# Side-chain swaps in a nanobody against DsbG

The target is the thiol:disulfide interchange protein DsbG from Acidithiobacillus.

Target sequence: MDPNCIWCHRFYEKAMPLVRSGKLHLRVALVGYLKPTSAAKAAAILAAENPAQALAFDESHFNVITEEGGIRPDYQAPLAIRRAVSDNTQLLAETGEEATPTLLYYTKAKRWHLQHGLGLLGLHNILATIA

Starting nanobody, numbered sequentially along its chain: EVQLVESGGGVVQPGGSLRLSCAASGFTISDYLMYWYRQAAGIERELIANIFDESSTRYVDSVKGRFTISRDNSENTMYLQMNSLRAEDTGLYYCARNSAPIYGVDLQPGDNLHWGQGTLVTVSS

Modelled complex:
Amino acid sequence: MDPNCIWCHRFYEKAMPLVRSGKLHLRVALVGYLKPTSAAKAAAILAAENPAQALAFDESHFNVITEEGGIRPDYQAPLAIRRAVSDNTQLLAETGEEATPTLLYYTKAKRWHLQHGLGLLGLHNILATIA
Amino acid sequence: EVQLVESGGGVVQPGGSLRLSCAASGFTISDYLMYWYRQAAGIERELIANIFDESSTRYVDSVKGRFTISRDNSENTMYLQMNSLRAEDTGLYYCARNSAPIYGVDLQPGDNLHWGQGTLVTVSS
């Protein structure tokens, strides 16, 4: 996910009720490429005392008009964390398309599926297919 | 299973020193953001320091210059060196681990930190 991505924000809003109810387990890799503040916001989340809470703050204070996450960027985050954001961003590029959200899930057909973006059917179609 | 075991707490005079240890098992500490918290009687736990590696450390102002967080990856152990101890440093000291490795966020119902059991530090004259 990119902290400034409106589609990541929409996915997060739809997915989190399922996560809270225990019906979905999410692992989120943060990238920082959409806007000049994206990498520093991703680093702020990863360096936070509670990264899950920091991500929730970014998404709950998301500005849908400007398409900007609500967390304050941390340009002084530890170097190891800034490198982790850069490595995640490079890994996304290596999948052949820089699209956020990009989803990786295990299907009922016993195969891993990589999906760039949500598609027209979004989370509903993914949940119907996921094992 | 993830376990964190603190040790090295005790009774010390003001101005004294203690070294706390946090022995980790069930994971590799170099892959995670690690924390020290403390809790005085009747207060919520407070973060005092965190570490990913020796170049990536943070401290709250009340302990800066007195406390040093470090780790030994070969022993899978984190340390807190506490110098110039004061009466207000008295409390239970906890180590904690982030729920996910440094590069990600793990979203699931429940807590977002793994906690140790705590070690008591008493600073009294």

All structures and binding effects described here come from computation, not from measurement.

## 1. G104L and L107I

The first candidate makes two swaps in the nanobody's CDR3 loop, G104L and L107I, and together they are predicted to improve binding. G104 only grazes target V28 and L46, whereas leucine supplies a side chain that rests against target A29. Binder V105 also gains a contact with target L30.

At position 107, isoleucine keeps the backbone hydrogen bond and packing with target L26, but exchanges target V28, A52 and L55 for M16. The added nonpolar surface at 104 is a plausible source of the gain, though this candidate cannot separate the two swaps. Both enter the running best.

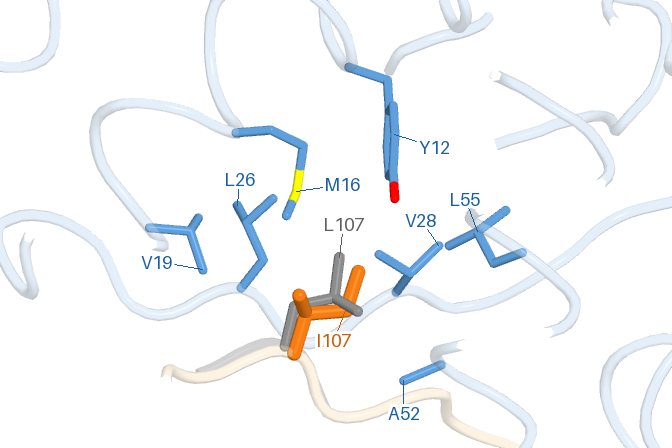
The L107I swap, with the old side chain in gray, the new one in orange, and target residues including M16, L26, V28 and L55 in blue. Throughout, dashed lines are the polar contacts of just the one model drawn; only those that persist from model to model count as bonds in the text.

## 2. S99W

The CDR3 swap S99W has a negative predicted effect. Serine lies at the edge of target R27, and tryptophan, for all its size, finds no lasting partner on the target. The ring may disturb the loop, but the contacts do not establish a cause. S99 stays.

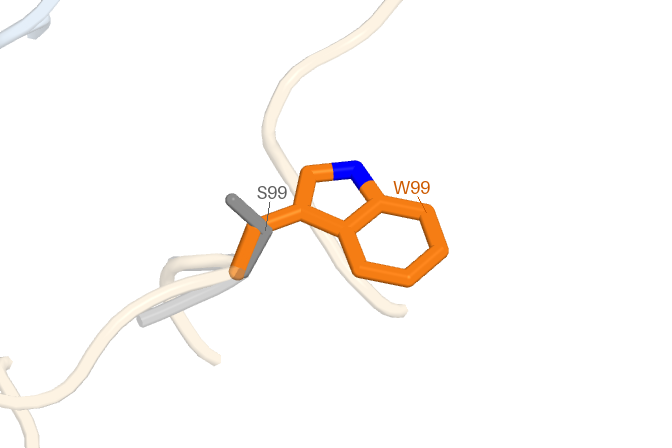
The S99W swap, with no target residue near enough to be drawn.

## 3. S56W

In CDR2, S56W leaves predicted binding about the same. Serine touches target P78, while tryptophan spreads across target A47, P78 and I81. Meanwhile, binder Y35 and L47 lose their contacts with target E49, and binder F52 shifts from target A47 to A80. The local gain seems to be offset by these losses, and the swap is not kept.

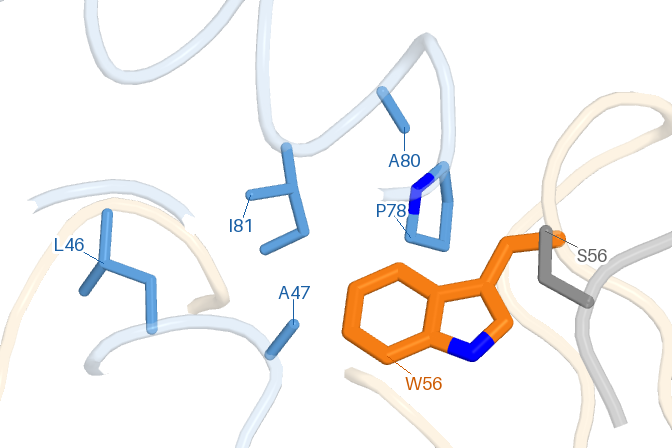
The S56W swap beside target A47, P78, A80 and I81.

## 4. P101A and I107N

This candidate pairs P101A with I107N, both in CDR3, and is predicted to impair binding severely. In the running best, P101 merely brushes target R27, while I107 sits against target M16 and L26. The altered nanobody cannot be placed reliably on the target, so its contacts are unknown.

A polar amide would be expected to suit that hydrophobic patch poorly, and losing proline could loosen the loop. Either or both could be responsible, and neither swap is retained.

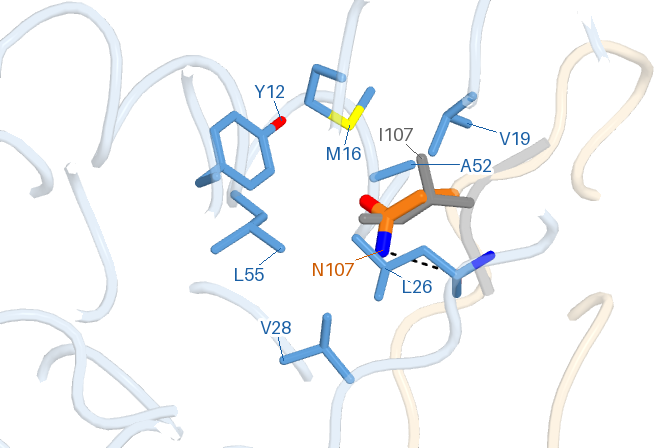
The I107N swap among target Y12, M16, L26, V28 and L55.

## 5. Y103G

Y103G removes an aromatic side chain from CDR3, and the predicted effect is strongly positive. Tyrosine's hydrogen bond to target N88 comes from its backbone, so glycine can make it too. Around it, binder S99 gains a backbone hydrogen bond to target R27, binder L104 settles against the same arginine, and binder I107 reaches target V28.

Some contacts go: binder Y35, I102 and V105 release target E49, A80 and L30, respectively. Glycine's small size and backbone freedom probably let the loop seat itself more favorably. This candidate becomes the running best.

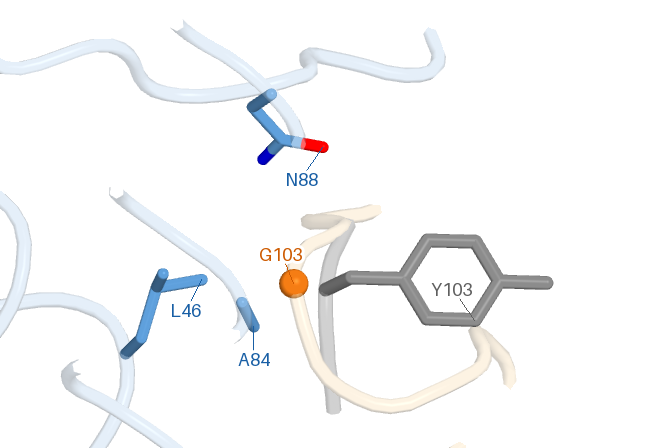
The Y103G swap near target L46, A84 and N88.

## 6. D106L

A large negative effect is predicted for D106L in CDR3. In the running best, D106 forms a salt bridge with target R27. Leucine is similar in size but uncharged, and it only skims target L26, R27 and A52. Binder S99 and L104 also lose their hold on R27, which suggests that the aspartate positions the arginine for these other partners. D106 is kept.

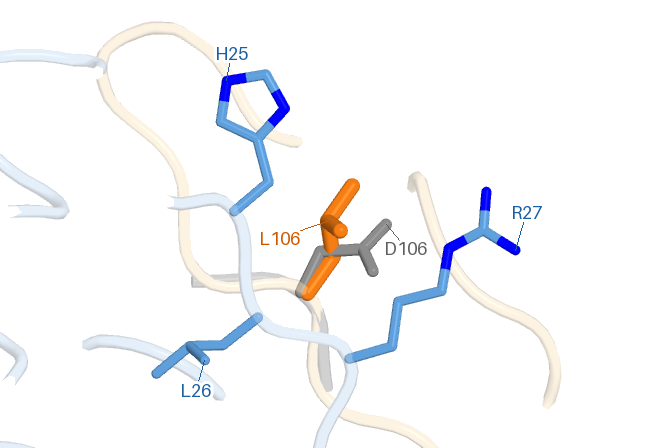
The D106L swap alongside target H25, L26 and R27.

## 7. G103L

G103L puts a side chain back at position 103 and is predicted to impair binding greatly. Glycine bonds to target N88 through its backbone, but the leucine candidate yields no trustworthy bound arrangement to compare. Crowding or reduced backbone freedom would fit the earlier advantage of glycine over tyrosine, although that is only an inference. The running best is unchanged.

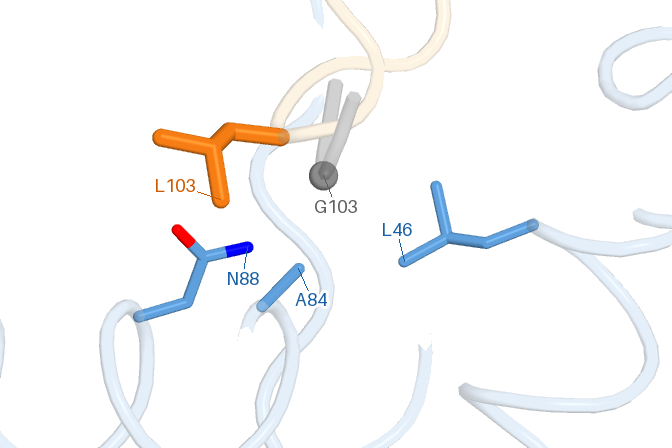
The G103L swap with target L46, A84 and N88.

## 8. I102W

With I102W in CDR3, the predicted effect is strongly negative. Isoleucine lightly touches A80, I81 and A84 on a target helix, and tryptophan presses against all of them. Binder F52, however, loses target A47. The contacts alone do not explain so large a penalty, though fitting the ring could strain the neighboring loops. Fuller contact at one position need not make a better design, and I102 remains.

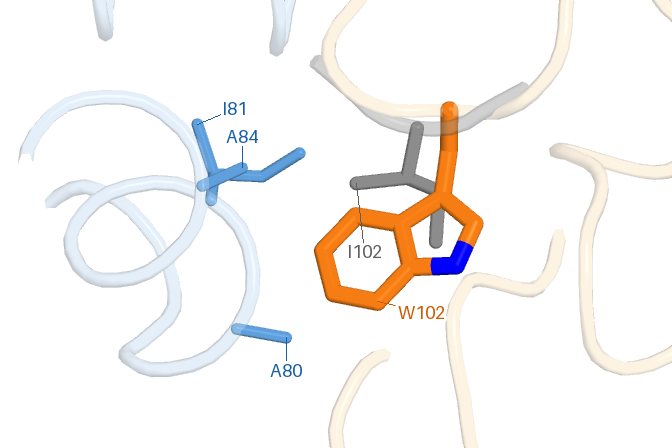
The I102W swap facing target A80, I81 and A84.

## 9. L33N and I102L

Combining L33N in CDR1 with I102L in CDR3 has an essentially neutral predicted effect. L33 has only marginal contact with target L46 and I81, and asparagine has none that persists. Leucine at 102 grazes target A80, I81 and A84 much as isoleucine does. Little appears to be at stake in either swap, though opposing effects could cancel. Neither is carried forward.

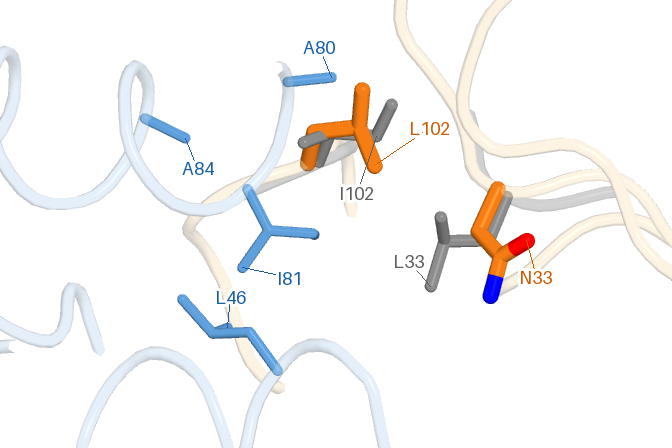
The I102L and L33N swaps near target L46, A80, I81 and A84.

## 10. A100Y

The CDR3 swap A100Y is predicted to impair binding by a wide margin. Alanine scarcely reaches target R27, whereas tyrosine lies against it and forms a hydrogen bond. In exchange, R27 loses its salt bridge with binder D106 and its contacts with binder S99 and L104.

Binder D106 turns to target H25, and binder I102 gains contact with target A80 and A84. The tyrosine appears to displace a more valuable set of interactions around the arginine, and it is not adopted.

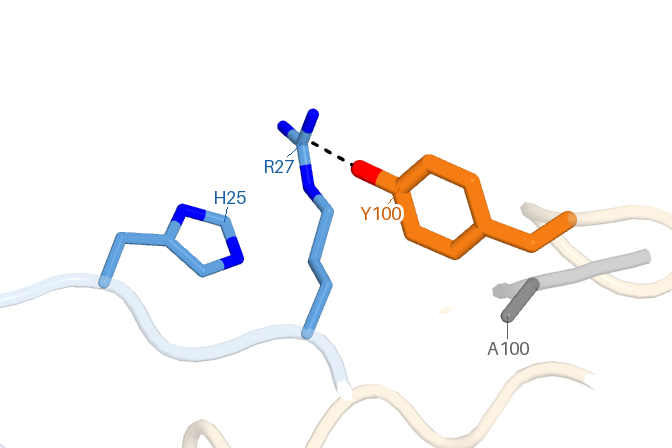
The A100Y swap next to target H25 and R27.

## 11. G103E

G103E brings an acidic side chain into CDR3, with a strongly negative predicted effect. Glutamate preserves the backbone bond to target N88 and adds contact with target A84. Binder V105, D106 and P109 pick up target L30, H25 and R20, respectively.

However, binder L104 lets go of target R27 and binder I107 of target V28, both contacts that arrived with glycine. A side chain at 103 seems to shift the rest of the loop unfavorably, and glycine stays.

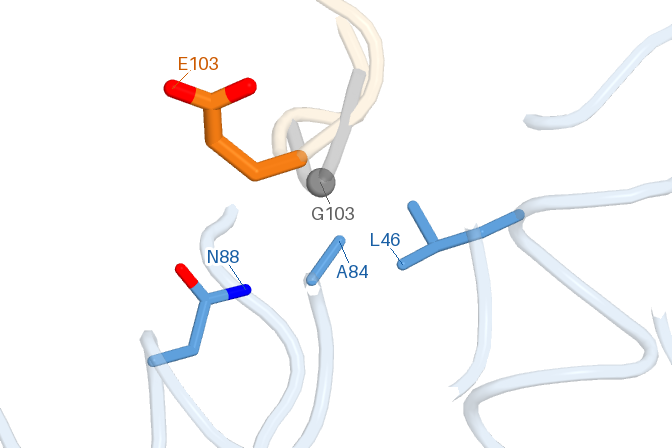
The G103E swap beside target L46, A84 and N88.

## 12. I107L

I107L restores the starting residue at this CDR3 position and is predicted to improve binding. Both isomers form the backbone bond with target L26 and touch target Y12, L26, V28 and L55. Leucine reaches target A52 in place of M16, and binder P109 gains contact with target G22.

Leucine branches farther from the backbone, which may suit the shape of this hydrophobic pocket. The result also suggests that G104L drove the gain in candidate 1, although the loop has changed since then. L107 joins the running best.

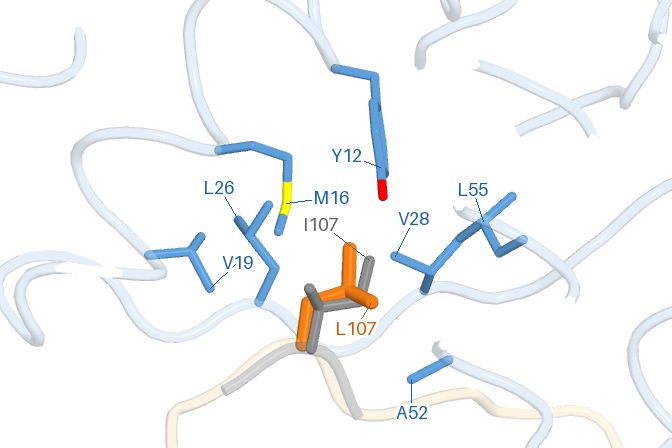
The I107L swap among target Y12, M16, L26, V28, A52 and L55.

## 13. L104M

Predicted binding hardly changes with L104M in CDR3. Methionine lies against target R27 and A29 just as leucine does, and binder G103 adds a backbone hydrogen bond with target L30 without evident benefit. Either medium-sized nonpolar side chain seems able to cover this part of the target strand. The running best keeps leucine.

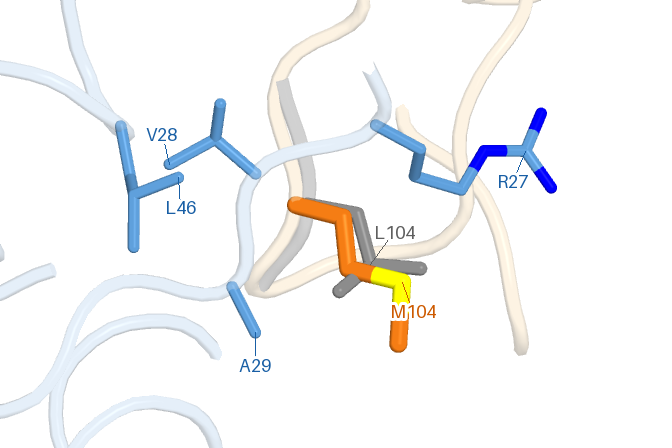
The L104M swap by target R27, V28, A29 and L46.

## 14. L107F

For L107F, the predicted effect is large and negative. Phenylalanine retains all of leucine's partners, including the backbone bond to target L26, and adds target M16. Elsewhere, binder D53 loses its packing against target A80, and binder P109 leaves target G22. The rigid ring may be too bulky to enter the pocket without shifting the nanobody. L107 is retained.

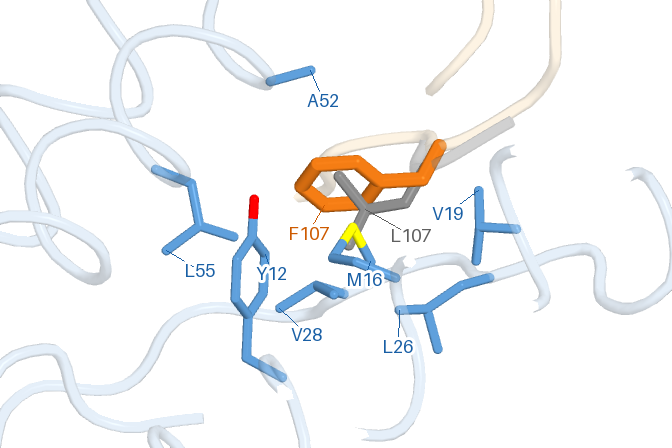
The L107F swap surrounded by target Y12, M16, L26, V28, A52 and L55.

## 15. P109I

Farther along CDR3, P109I is predicted to make no appreciable difference to binding. Proline meets target G22, and isoleucine touches both G22 and target R20. The extra contact may count for little because it lies toward the rim of the site. The swap is set aside.

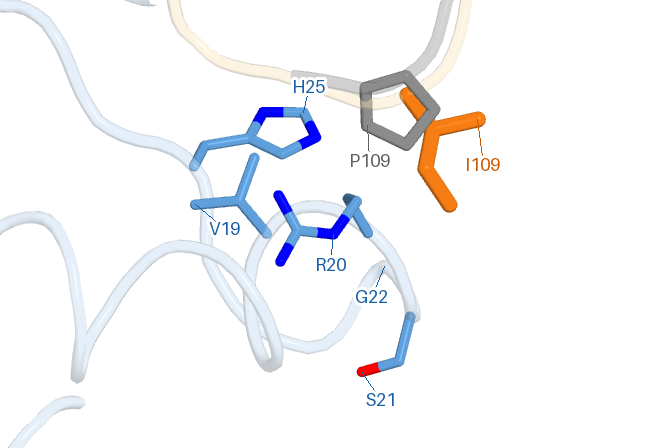
The P109I swap near target R20, S21, G22 and H25.

## 16. G103L

G103L, now made with leucine at 107, is again predicted to impair binding severely. Whereas the glycine design bonds to target N88, this candidate has no dependable modelled position from which to read contacts. The change at 107 evidently does not make leucine acceptable at 103, and the running best stands.

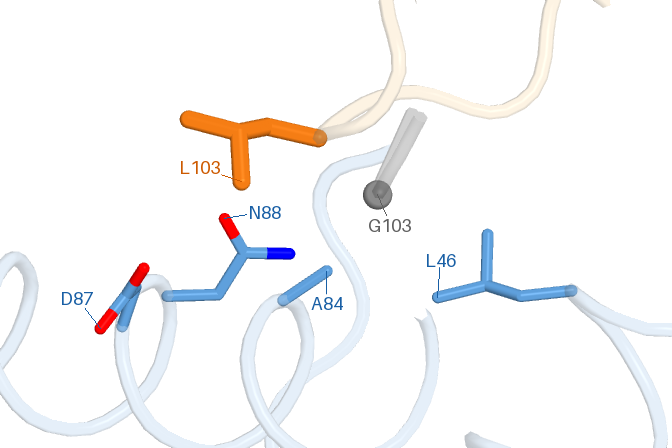
The G103L swap with target L46, A84, D87 and N88.

## 17. D106W

The predicted effect of D106W is strongly negative. Tryptophan rests against target R27 but cannot replace aspartate's salt bridge, and binder S99 and L104 lose their contacts with that arginine. A new hydrogen bond from binder Y37 to target E49 does not compensate. Leucine at 106 causes the same losses, pointing to charge pairing as the likely requirement. Aspartate stays.

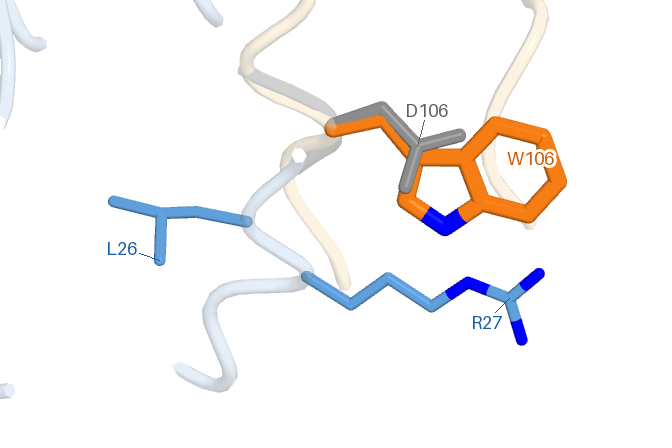
The D106W swap beside target L26 and R27.

## 18. G103W

G103W is predicted to impair binding heavily. The backbone bond to target N88 survives and the ring meets target A84, while binder V105 gains target L30 and binder D106 engages target H25. Packing is lost between binder L107 and target Y12, and between binder D53 and target A80. As with glutamate, the added side chain seems to reseat the loop at a net cost. The swap is not kept.

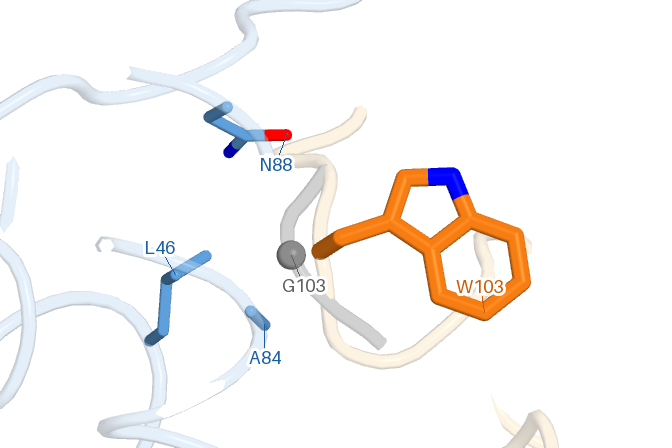
The G103W swap facing target L46, A84 and N88.

## The resulting design

Candidate 12 is the best overall. It differs from the start by Y103G and G104L, its predicted binding is far better, and its interface is modelled with confidence.

Final sequence: EVQLVESGGGVVQPGGSLRLSCAASGFTISDYLMYWYRQAAGIERELIANIFDESSTRYVDSVKGRFTISRDNSENTMYLQMNSLRAEDTGLYYCARNSAPIGLVDLQPGDNLHWGQGTLVTVSS

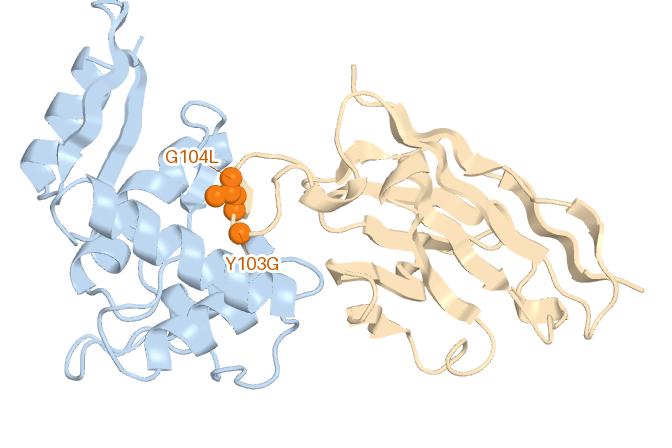
The whole final complex, with the target in pale blue, the binder in pale orange, and the side chains that differ from the start as orange spheres.

## What this target wants from a binder

The predictions favor a CDR3 that runs along the target's strand, with binder V105 and L107 making backbone hydrogen bonds to target V28 and L26. At 107 they prefer leucine in the pocket formed by target Y12, L26, V28, A52 and L55. Isoleucine does less well there, and phenylalanine far less well. At 104 they favor a medium nonpolar side chain, either leucine or methionine.

They also favor aspartate at 106, paired with target R27 and supported by binder S99 and L104. At 103 glycine is strongly preferred over tyrosine, leucine, glutamate and tryptophan, and its backbone alone engages target N88. In the modelled complex, CDR2 residues F52, D53, S56 and R58 cover a second patch around target A47, P78, A80 and I81.

The predictions argue against hydrophobic replacements for binder D106, and against the large aromatic residues tried at binder positions 99, 100 and 102. Extra bulk at 56 or 109 brings no predicted benefit. On this surface, preserving the fit of the loop and the interactions around target R27 appears to matter more than adding contacts.